# Mutating a nanobody against a Micrococcaceae protein

The target was the DNA primase/nucleoside triphosphatase C-terminal domain-containing protein from Micrococcaceae.

Target sequence: MPANHFEEFLAEAVVPDREPGLGLGRDELYGLYTSWCLIHKAQLQSPDALWDALAEHGINPDSNNLSMTGPAAADYIVASAPPLV

Starting nanobody: EVQLVESGGGLVQAGGSLRLSCAASGFTFRYNIMGWYRQAPGKQRVVVASISNTGSAGYSNSVKGRFTISRDNAKNTVYLQMNSLKPEDTAVYYCAKIEFYGRNPFGSFSLYWGQGTQVTVSS

Backbone model:
Amino acid sequence: MPANHFEEFLAEAVVPDREPGLGLGRDELYGLYTSWCLIHKAQLQSPDALWDALAEHGINPDSNNLSMTGPAAADYIVASAPPLV
Amino acid sequence: EVQLVESGGGLVQAGGSLRLSCAASGFTFRYNIMGWYRQAPGKQRVVVASISNTGSAGYSNSVKGRFTISRDNAKNTVYLQMNSLKPEDTAVYYCAKIEFYGRNPFGSFSLYWGQGTQVTVSS
Repeated sequence: MPANHFEEFLAEAVVPDREPGLGLGRDELYGLYTSWCLIHKAQLQSPDALWDALAEHGINPDSNNLSMTGPAAADYIVASAPPLV
Repeated sequence: EVQLVESGGGLVQAGGSLRLSCAASGFTFRYNIMGWYRQAPGKQRVVVASISNTGSAGYSNSVKGRFTISRDNAKNTVYLQMNSLKPEDTAVYYCAKIEFYGRNPFGSFSLYWGQGTQVTVSS
């Protein structure tokens, strides 16, 4: 399965974090990628495909300084926020 | 310290409009994702809208097309324009600062929010 849309995903949905933070973890990255795919009507790839693409771009999903942005971030937050007490 | 102060709530008839405001301080506003949550009587607090640091907006299905979230980074303020209000929109509305911290087994992010502003929509 081709993984050619990952560069577009990373360019549109993540930015360097400008405040002290822990970066984005695997759940946030895959959820954000899922939202990006829904918006772009792109075929969702497996988490392992995403991790491989991140590695190709020098991104460690367990230790990074990324934050989310763009339409995918806005969708991800609304789609994924659990109800709170 | 993070402070979020909501205002603009009130009593309005169904079909009416309200505009909520949220004054933010204690953090670098323009770098942060902001949102609005609401809690109806006897219900859990749920997300209504979010806005990225670059101004991209997301909405829950229940408010799409009726509510508009916006931000003014120069004023450190988030807005929620609520049109075509329904009695079901009656709730306390909370402005939220949305952050992502480490691995959270119950969710993907942490929230700071203010004391809320009451919106009551009469039929």

All structures and binding effects described here were predicted by computation, and none was measured.

## Design 1: S52N

In the nanobody's CDR2, S52 lay against target T69. Replacing it with asparagine was predicted to destabilize the complex. No reliable pose emerged, so crowding by the larger amide was only a possible explanation.

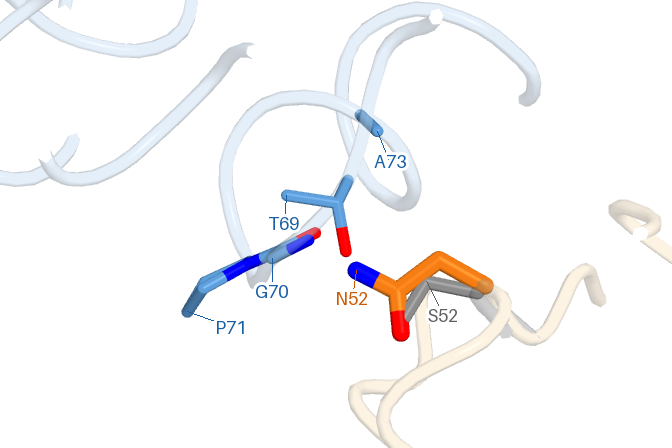
S52N on the earlier pose near target T69, G70, P71 and A73, with the old side chain gray, the new one orange and target residues blue. These views use one predicted model apiece and draw its polar contacts as dashes; the text goes by what most predictions agree on, which may be fewer bonds.

## Design 2: F27K/Y31R/G58W/F100Y

F27 grazed target E19, Y31 rested on R18, G58 brushed A74 and V78, and F100 contacted L24, E28, M68, Y76 and I77. Predicted affinity fell below that of the starting nanobody. The new contacts were uncertain, although arginine beside target R18 could have brought charge repulsion.

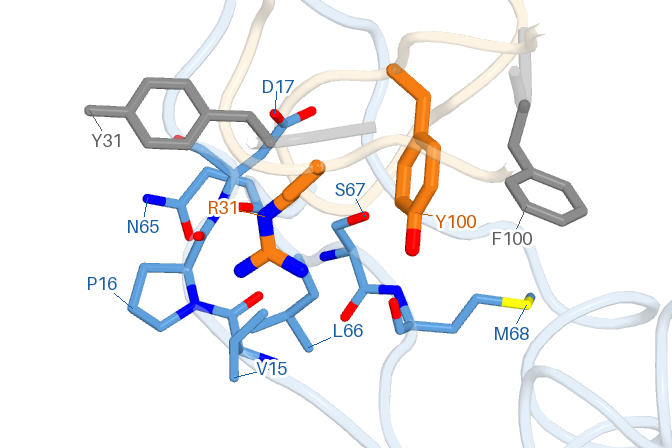
F100Y and Y31R on the earlier pose, with target V15–D17 and N65–M68.

## Design 3: S50L/F100L/Y101F/F109M

S50 hydrogen-bonded to the backbone of target A74 and touched I77. In CDR3, F100 covered the target patch around M68, Y101 met L22, and F109 met A81. This design was predicted to bind worse than the start. It could not be placed confidently, but leucine lacked the hydroxyl needed for S50's bond.

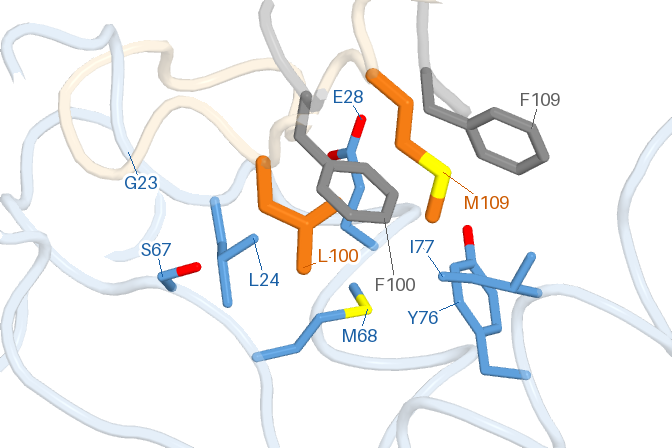
F100L and F109M on the earlier pose, near target L24, M68, Y76 and I77.

## Design 4: N53Q

N53 in CDR2 formed a hydrogen bond with target T69. Glutamine here was expected to enhance affinity, and the design became the current lead. Q53 kept the bond to T69 and added one to the backbone of target M68. Its extra methylene probably let the same amide group reach both partners.

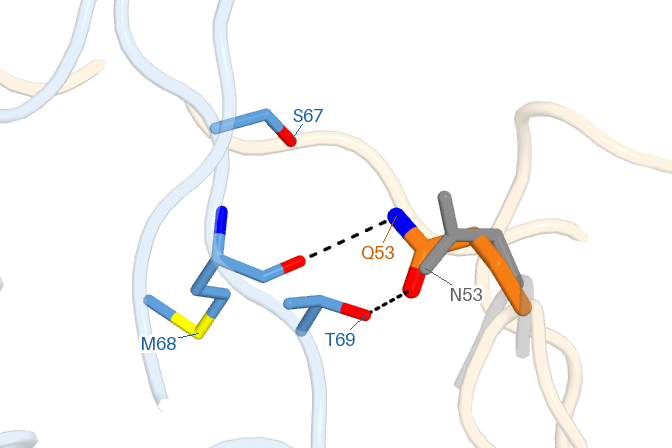
N53Q beside target S67, M68 and T69.

## Design 5: S56D/N104R/S108G/F109L

S56 in CDR2 sat against target G70 and P71. In CDR3, N104 had no lasting contact, S108 hydrogen-bonded to target E28, and F109 touched Y76, I77 and S80–P82. Predicted affinity rose, and all four mutations joined N53Q in the current lead.

D56 kept the same neighbors, R104 remained unengaged, G108 bonded to target E28 through its backbone, and L109 touched only A81. These contacts did not readily explain the gain.

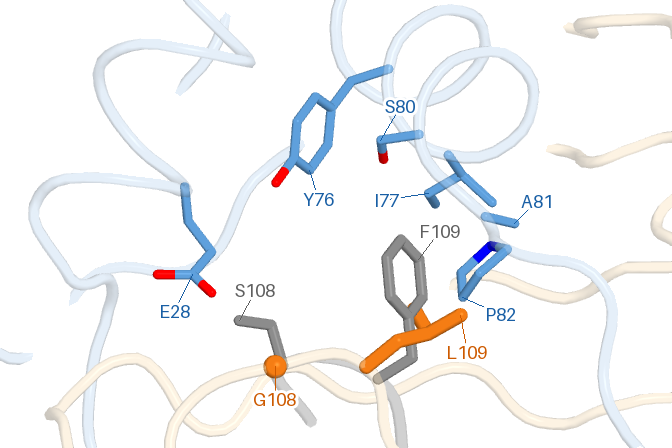
F109L and S108G with target E28, Y76, I77 and S80–P82.

## Design 6: Y31D/N32L/D56T/R104T

In CDR1, Y31 leaned on target R18 and N32 skimmed E19. D56 contacted target G70 and P71, while R104 had no steady partner. By the model, this design was far less likely to bind than the current lead.

The nanobody shifted, both mutated CDR1 residues disengaged, and T56 retained only target P71. Q53 also lost its bond to target M68. New contacts with target S67, A73 and A74 apparently could not compensate.

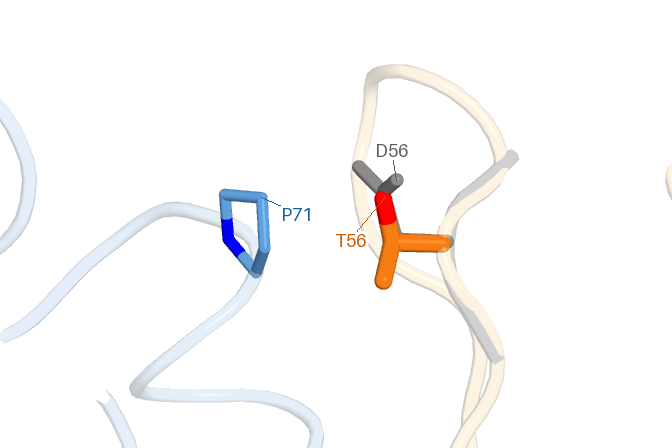
D56T beside target P71, with the earlier binder laid onto the new pose.

## Design 7: Q53S/Y101D/R103P/G108P

Q53 bridged target M68 and T69, Y101 lay on L22, R103 grazed D62, and the G108 backbone bonded to E28. The mutations were predicted to destabilize the complex severely, and no dependable pose resulted. Serine may have been too short to bridge, and proline at 108 had no backbone NH to donate.

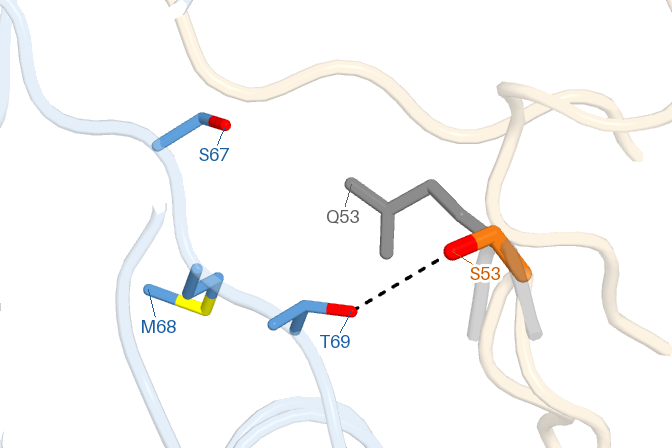
Q53S with target S67, M68 and T69.

## Design 8: Y31R/Q53N/D56N/L111Y

Y31 touched target R18, Q53 bonded to M68 and T69, D56 covered G70 and P71, and L111 just reached L84. Predicted affinity fell sharply. The binding geometry was unresolved, but undoing the favorable N53Q mutation plausibly contributed.

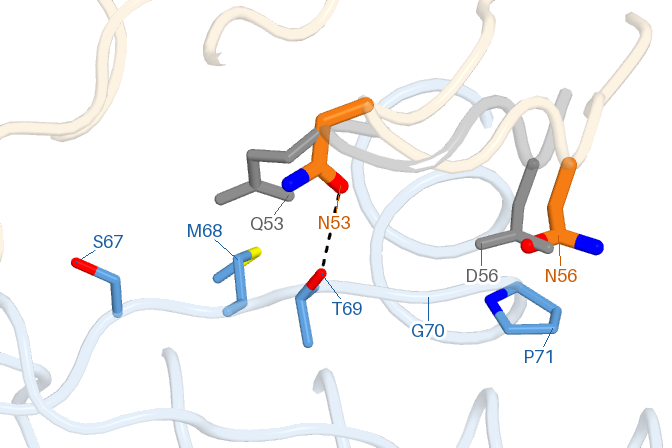
D56N and Q53N along target S67–P71.

## Design 9: I98Y

I98 in CDR3 was packed against target I77. With tyrosine there, the nanobody was predicted to bind worse. Y98 still touched I77 and R103 gained a bond to the backbone of target D62, but L109 lost target A81. The larger ring may have displaced other parts of the loop.

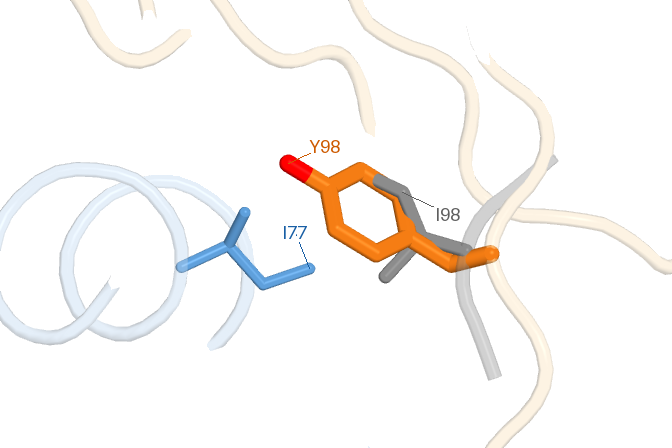
I98Y against target I77.

## Design 10: I33L/G58A/F100P/F106G

I33 in CDR1 contacted target M68 and I77, and G58 in CDR2 scarcely reached A74 and V78. In CDR3, F100 touched target L24, M68 and I77, while F106 had no persistent contact. The combination was predicted to stabilize the complex and was carried forward as the current lead.

L33 and P100 each retained only target M68, while A58's methyl group settled against A74 and V78. L109 gained target I77, P82 and a backbone bond with V85, as framework residues Q44–V46 gave up contacts with target P83 and L84. Proline and glycine may have reshaped CDR3 to engage the target's C-terminal tail, though no mutation was tested alone.

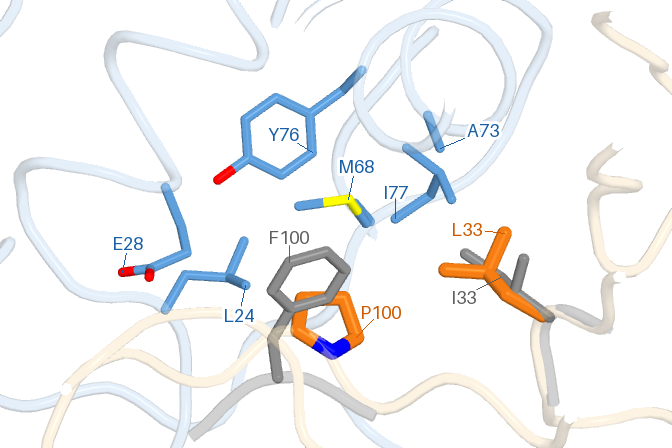
F100P and I33L near target L24, E28, M68, A73, Y76 and I77.

## Design 11: T54Y/A58V/Y101W/L109R

T54 brushed target T69, A58 met A74 and V78, and Y101 met L22. L109 nestled among target I77, P82 and L84, with backbone bonds to P83 and V85. The mutations were expected to reduce affinity greatly. No trustworthy pose was available, but placing a charge among L109's nonpolar neighbors was a plausible cost.

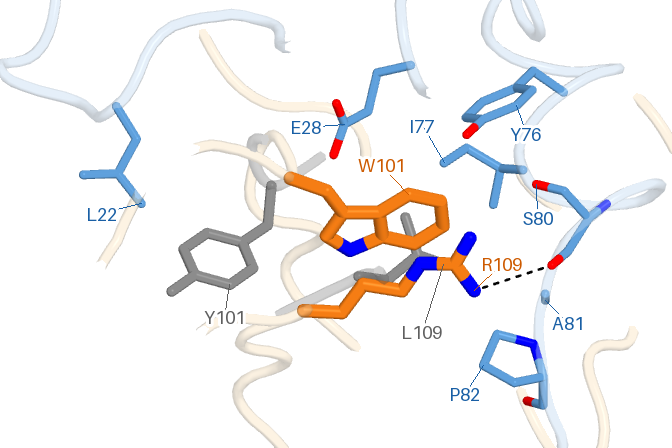
L109R and Y101W near target L22, E28, Y76, I77 and S80–P82.

## Design 12: L33I/Q53M/A57F/A58I

L33 touched target M68, Q53 bonded to M68 and T69, A57 skimmed A74, and A58 sat on A74 and V78. This design was predicted to bind far worse, and its placement was uncertain. Methionine could not reproduce glutamine's hydrogen bonds, and the added bulk at 57 and 58 may have crowded the target helix.

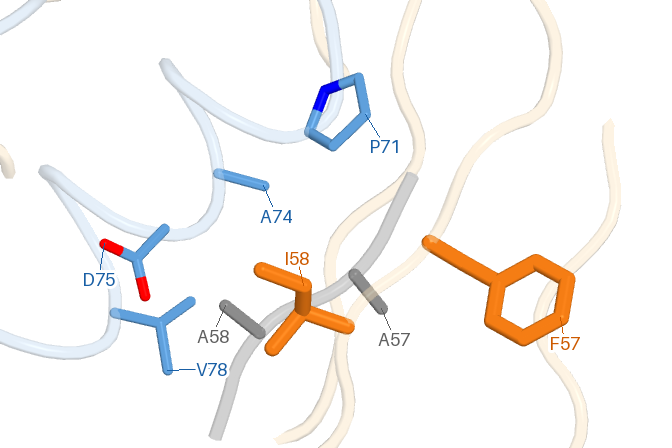
A58I and A57F facing target P71, A74, D75 and V78.

## Design 13: S50V/S52D/P100Y/R103K

S50 bonded to the backbone of target A74, S52 touched G70, and P100 touched M68. R103 hydrogen-bonded to the target backbone at L22 and N64. Predicted affinity fell steeply.

V50 and Y100 both touched more of the target, and D52 stayed on G70. However, the bonds from positions 50 and 103 disappeared, as did the one from the binder's T28 backbone to target E19. Extra packing seemed a poor substitute for these polar anchors.

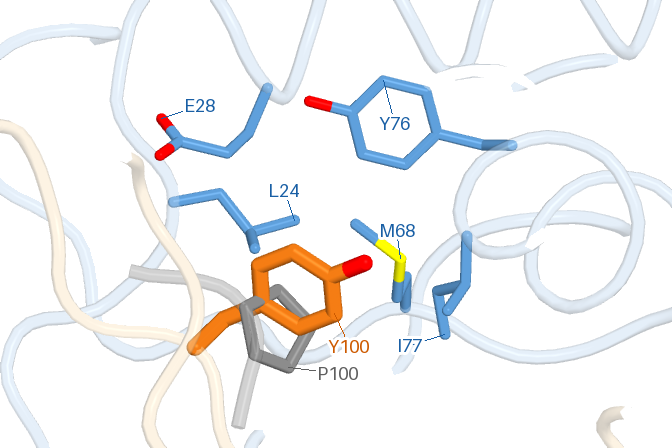
P100Y among target L24, E28, M68, Y76 and I77.

## Design 14: Y31R/L33I/A58G/Y101R

Y31 lay across target R18 and E19, L33 on M68, A58 on A74 and V78, and Y101 on L22. The model rated this design much less likely to bind.

In a shifted pose, I33 regained target I77 and R101 kept L22, but R31 and G58 made only glancing contact. The binder also lost its backbone bonds to target E19 and V85, suggesting a looser fit at both CDR1 and CDR3.

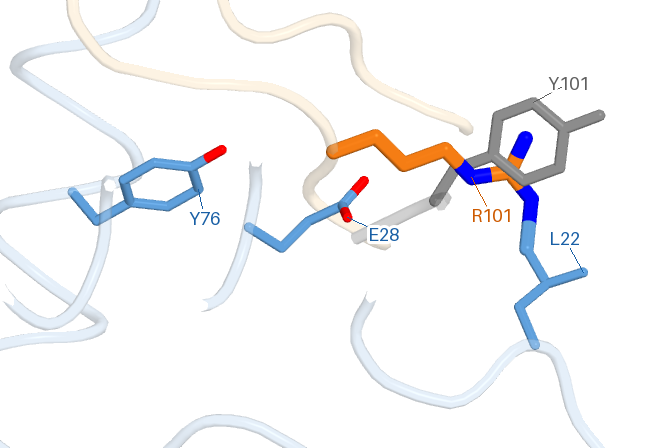
Y101R near target L22, E28 and Y76, with the earlier binder laid onto the new pose.

## Design 15: S50W/S52L/I98V/Y101N

S50 bonded to target A74 and, like I98, touched target I77. S52 met target G70, and Y101 met L22. The mutations were predicted to destabilize the complex strongly. No clear pose emerged; tryptophan and leucine may have overfilled spaces that suited serine.

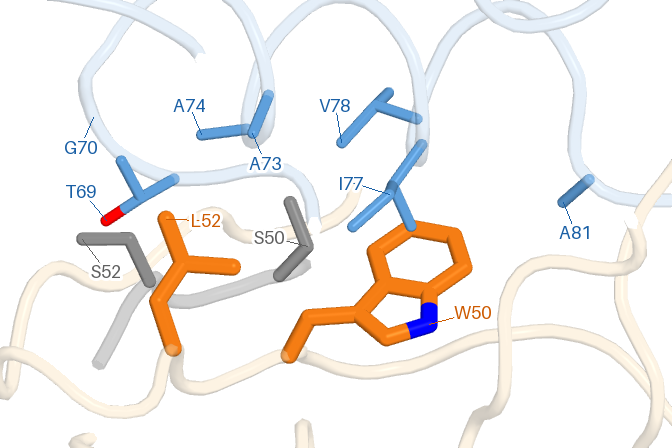
S50W and S52L near target T69, G70, A74, I77 and V78.

## Design 16: S50E

S50 sat beside target I77, hydrogen-bonded to the A74 backbone. Glutamate alone was expected to reduce affinity sharply. Its contacts could not be established, but a carboxylate cannot donate a hydrogen bond to a backbone carbonyl. Burying a longer, charged side chain against this nonpolar helix was probably costly too.

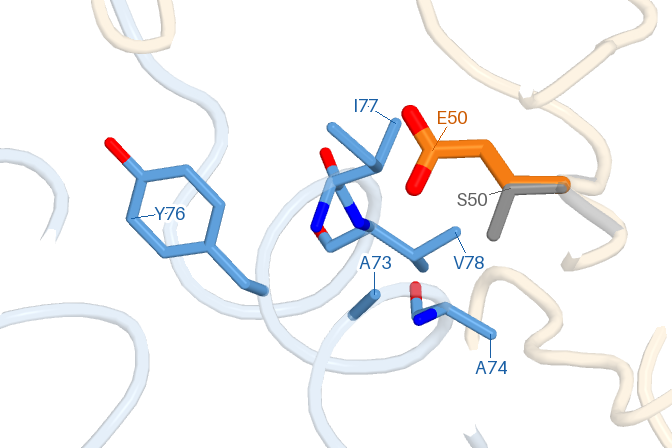
S50E on the earlier pose, with target A73, A74 and Y76–V78.

## Design 17: Q53N/D56E/P100F/L109F

Q53 bridged target M68 and T69, D56 covered G70 and P71, P100 touched M68, and L109 held I77 and the tail. The design was predicted to bind worse than the current lead.

E56 kept the same partners and F100 spread over a wider patch. However, N53 bonded only to target T69, and F109 lacked the backbone bonds to P83 and V85. Those losses may have outweighed the aromatic packing.

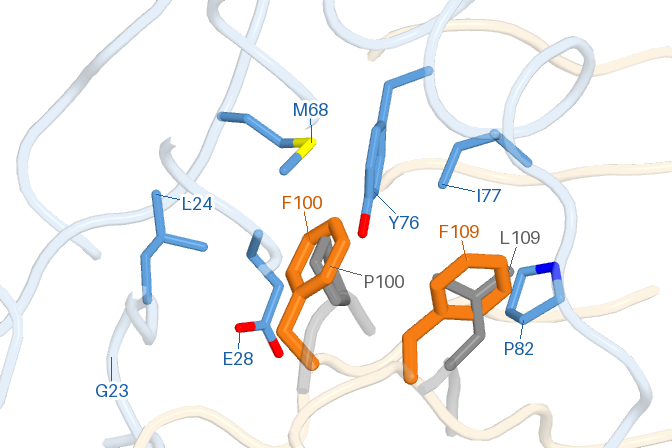
L109F and P100F near target L24, E28, M68, Y76, I77 and P82.

## Design 18: L33I/P100F/R103P/L109F

L33 and P100 shared target M68, R103 bonded to the L22 and N64 backbones, and L109 paired with the tail. Predicted affinity fell.

I33 and F100 broadened their contacts, P103 rested on target L24, G25 and D62, and the framework returned to the tail. The likely cost was losing the hydrogen bonds from binder positions 28, 103 and 109, along with Y31's contact with target R18.

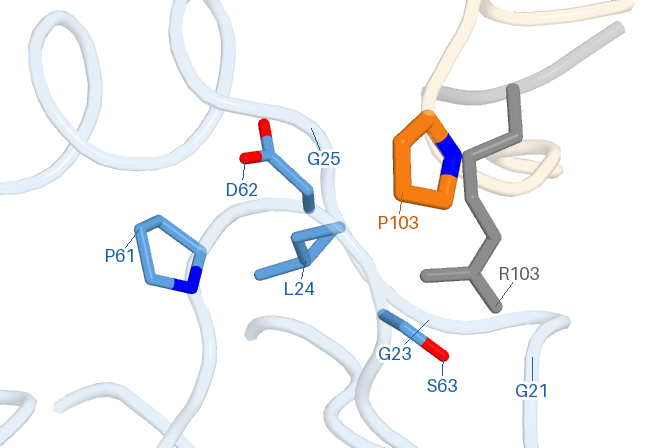
R103P near target G23–G25 and P61–S63.

## Design 19: D56M

D56 in CDR2 rested against target G70 and P71. By the model, methionine made the nanobody far less likely to bind. M56 kept both neighbors, while the binder's T28 lost its backbone bond to target E19. The local contacts did not explain so large an effect.

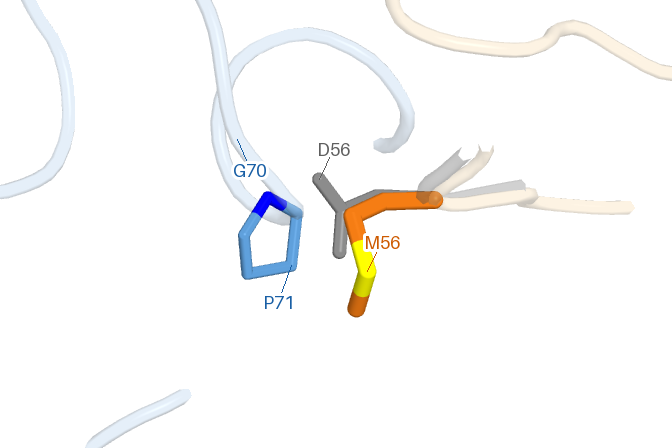
D56M beside target G70 and P71.

## The final nanobody

Design 10 was the best overall, carrying I33L/N53Q/S56D/G58A/F100P/N104R/F106G/S108G/F109L. It was predicted to bind far better than the start, with moderate confidence in the modelled interface.

Final sequence: EVQLVESGGGLVQAGGSLRLSCAASGFTFRYNLMGWYRQAPGKQRVVVASISQTGDAAYSNSVKGRFTISRDNAKNTVYLQMNSLKPEDTAVYYCAKIEPYGRRPGGGLSLYWGQGTQVTVSS

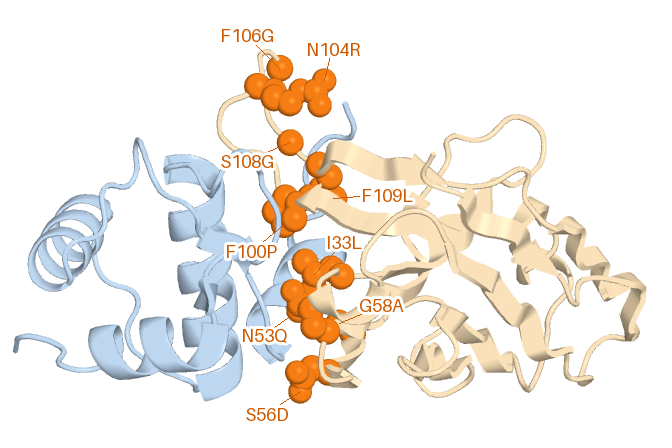
The final complex, with the target pale blue, the binder pale orange and side chains that differ from the start as orange spheres.

## What the predictions favored

The clearest preferences, supported by single mutations, lay mostly in CDR2. The predictions favored serine at 50 to bond with target A74, serine at 52 beside G70, glutamine at 53 to reach M68 and T69, and aspartate over methionine at 56. In CDR3, isoleucine at 98 was preferred to tyrosine against target I77.

Evidence from grouped mutations was less direct. It favored modest nonpolar side chains: L33 and P100 on target M68, A58 on A74 and V78, and L109 along the tail. At the target's loops, it supported keeping Y31 on R18, Y101 on L22, and R103 bonded to the L22 and N64 backbones.

The predictions argued against bulk or charge at 50 and 52, and against trading hydrogen bonds for broader aromatic packing. Every design seen to lose the bond between the binder's T28 backbone and target E19 was predicted to bind worse, even though T28 itself was never mutated.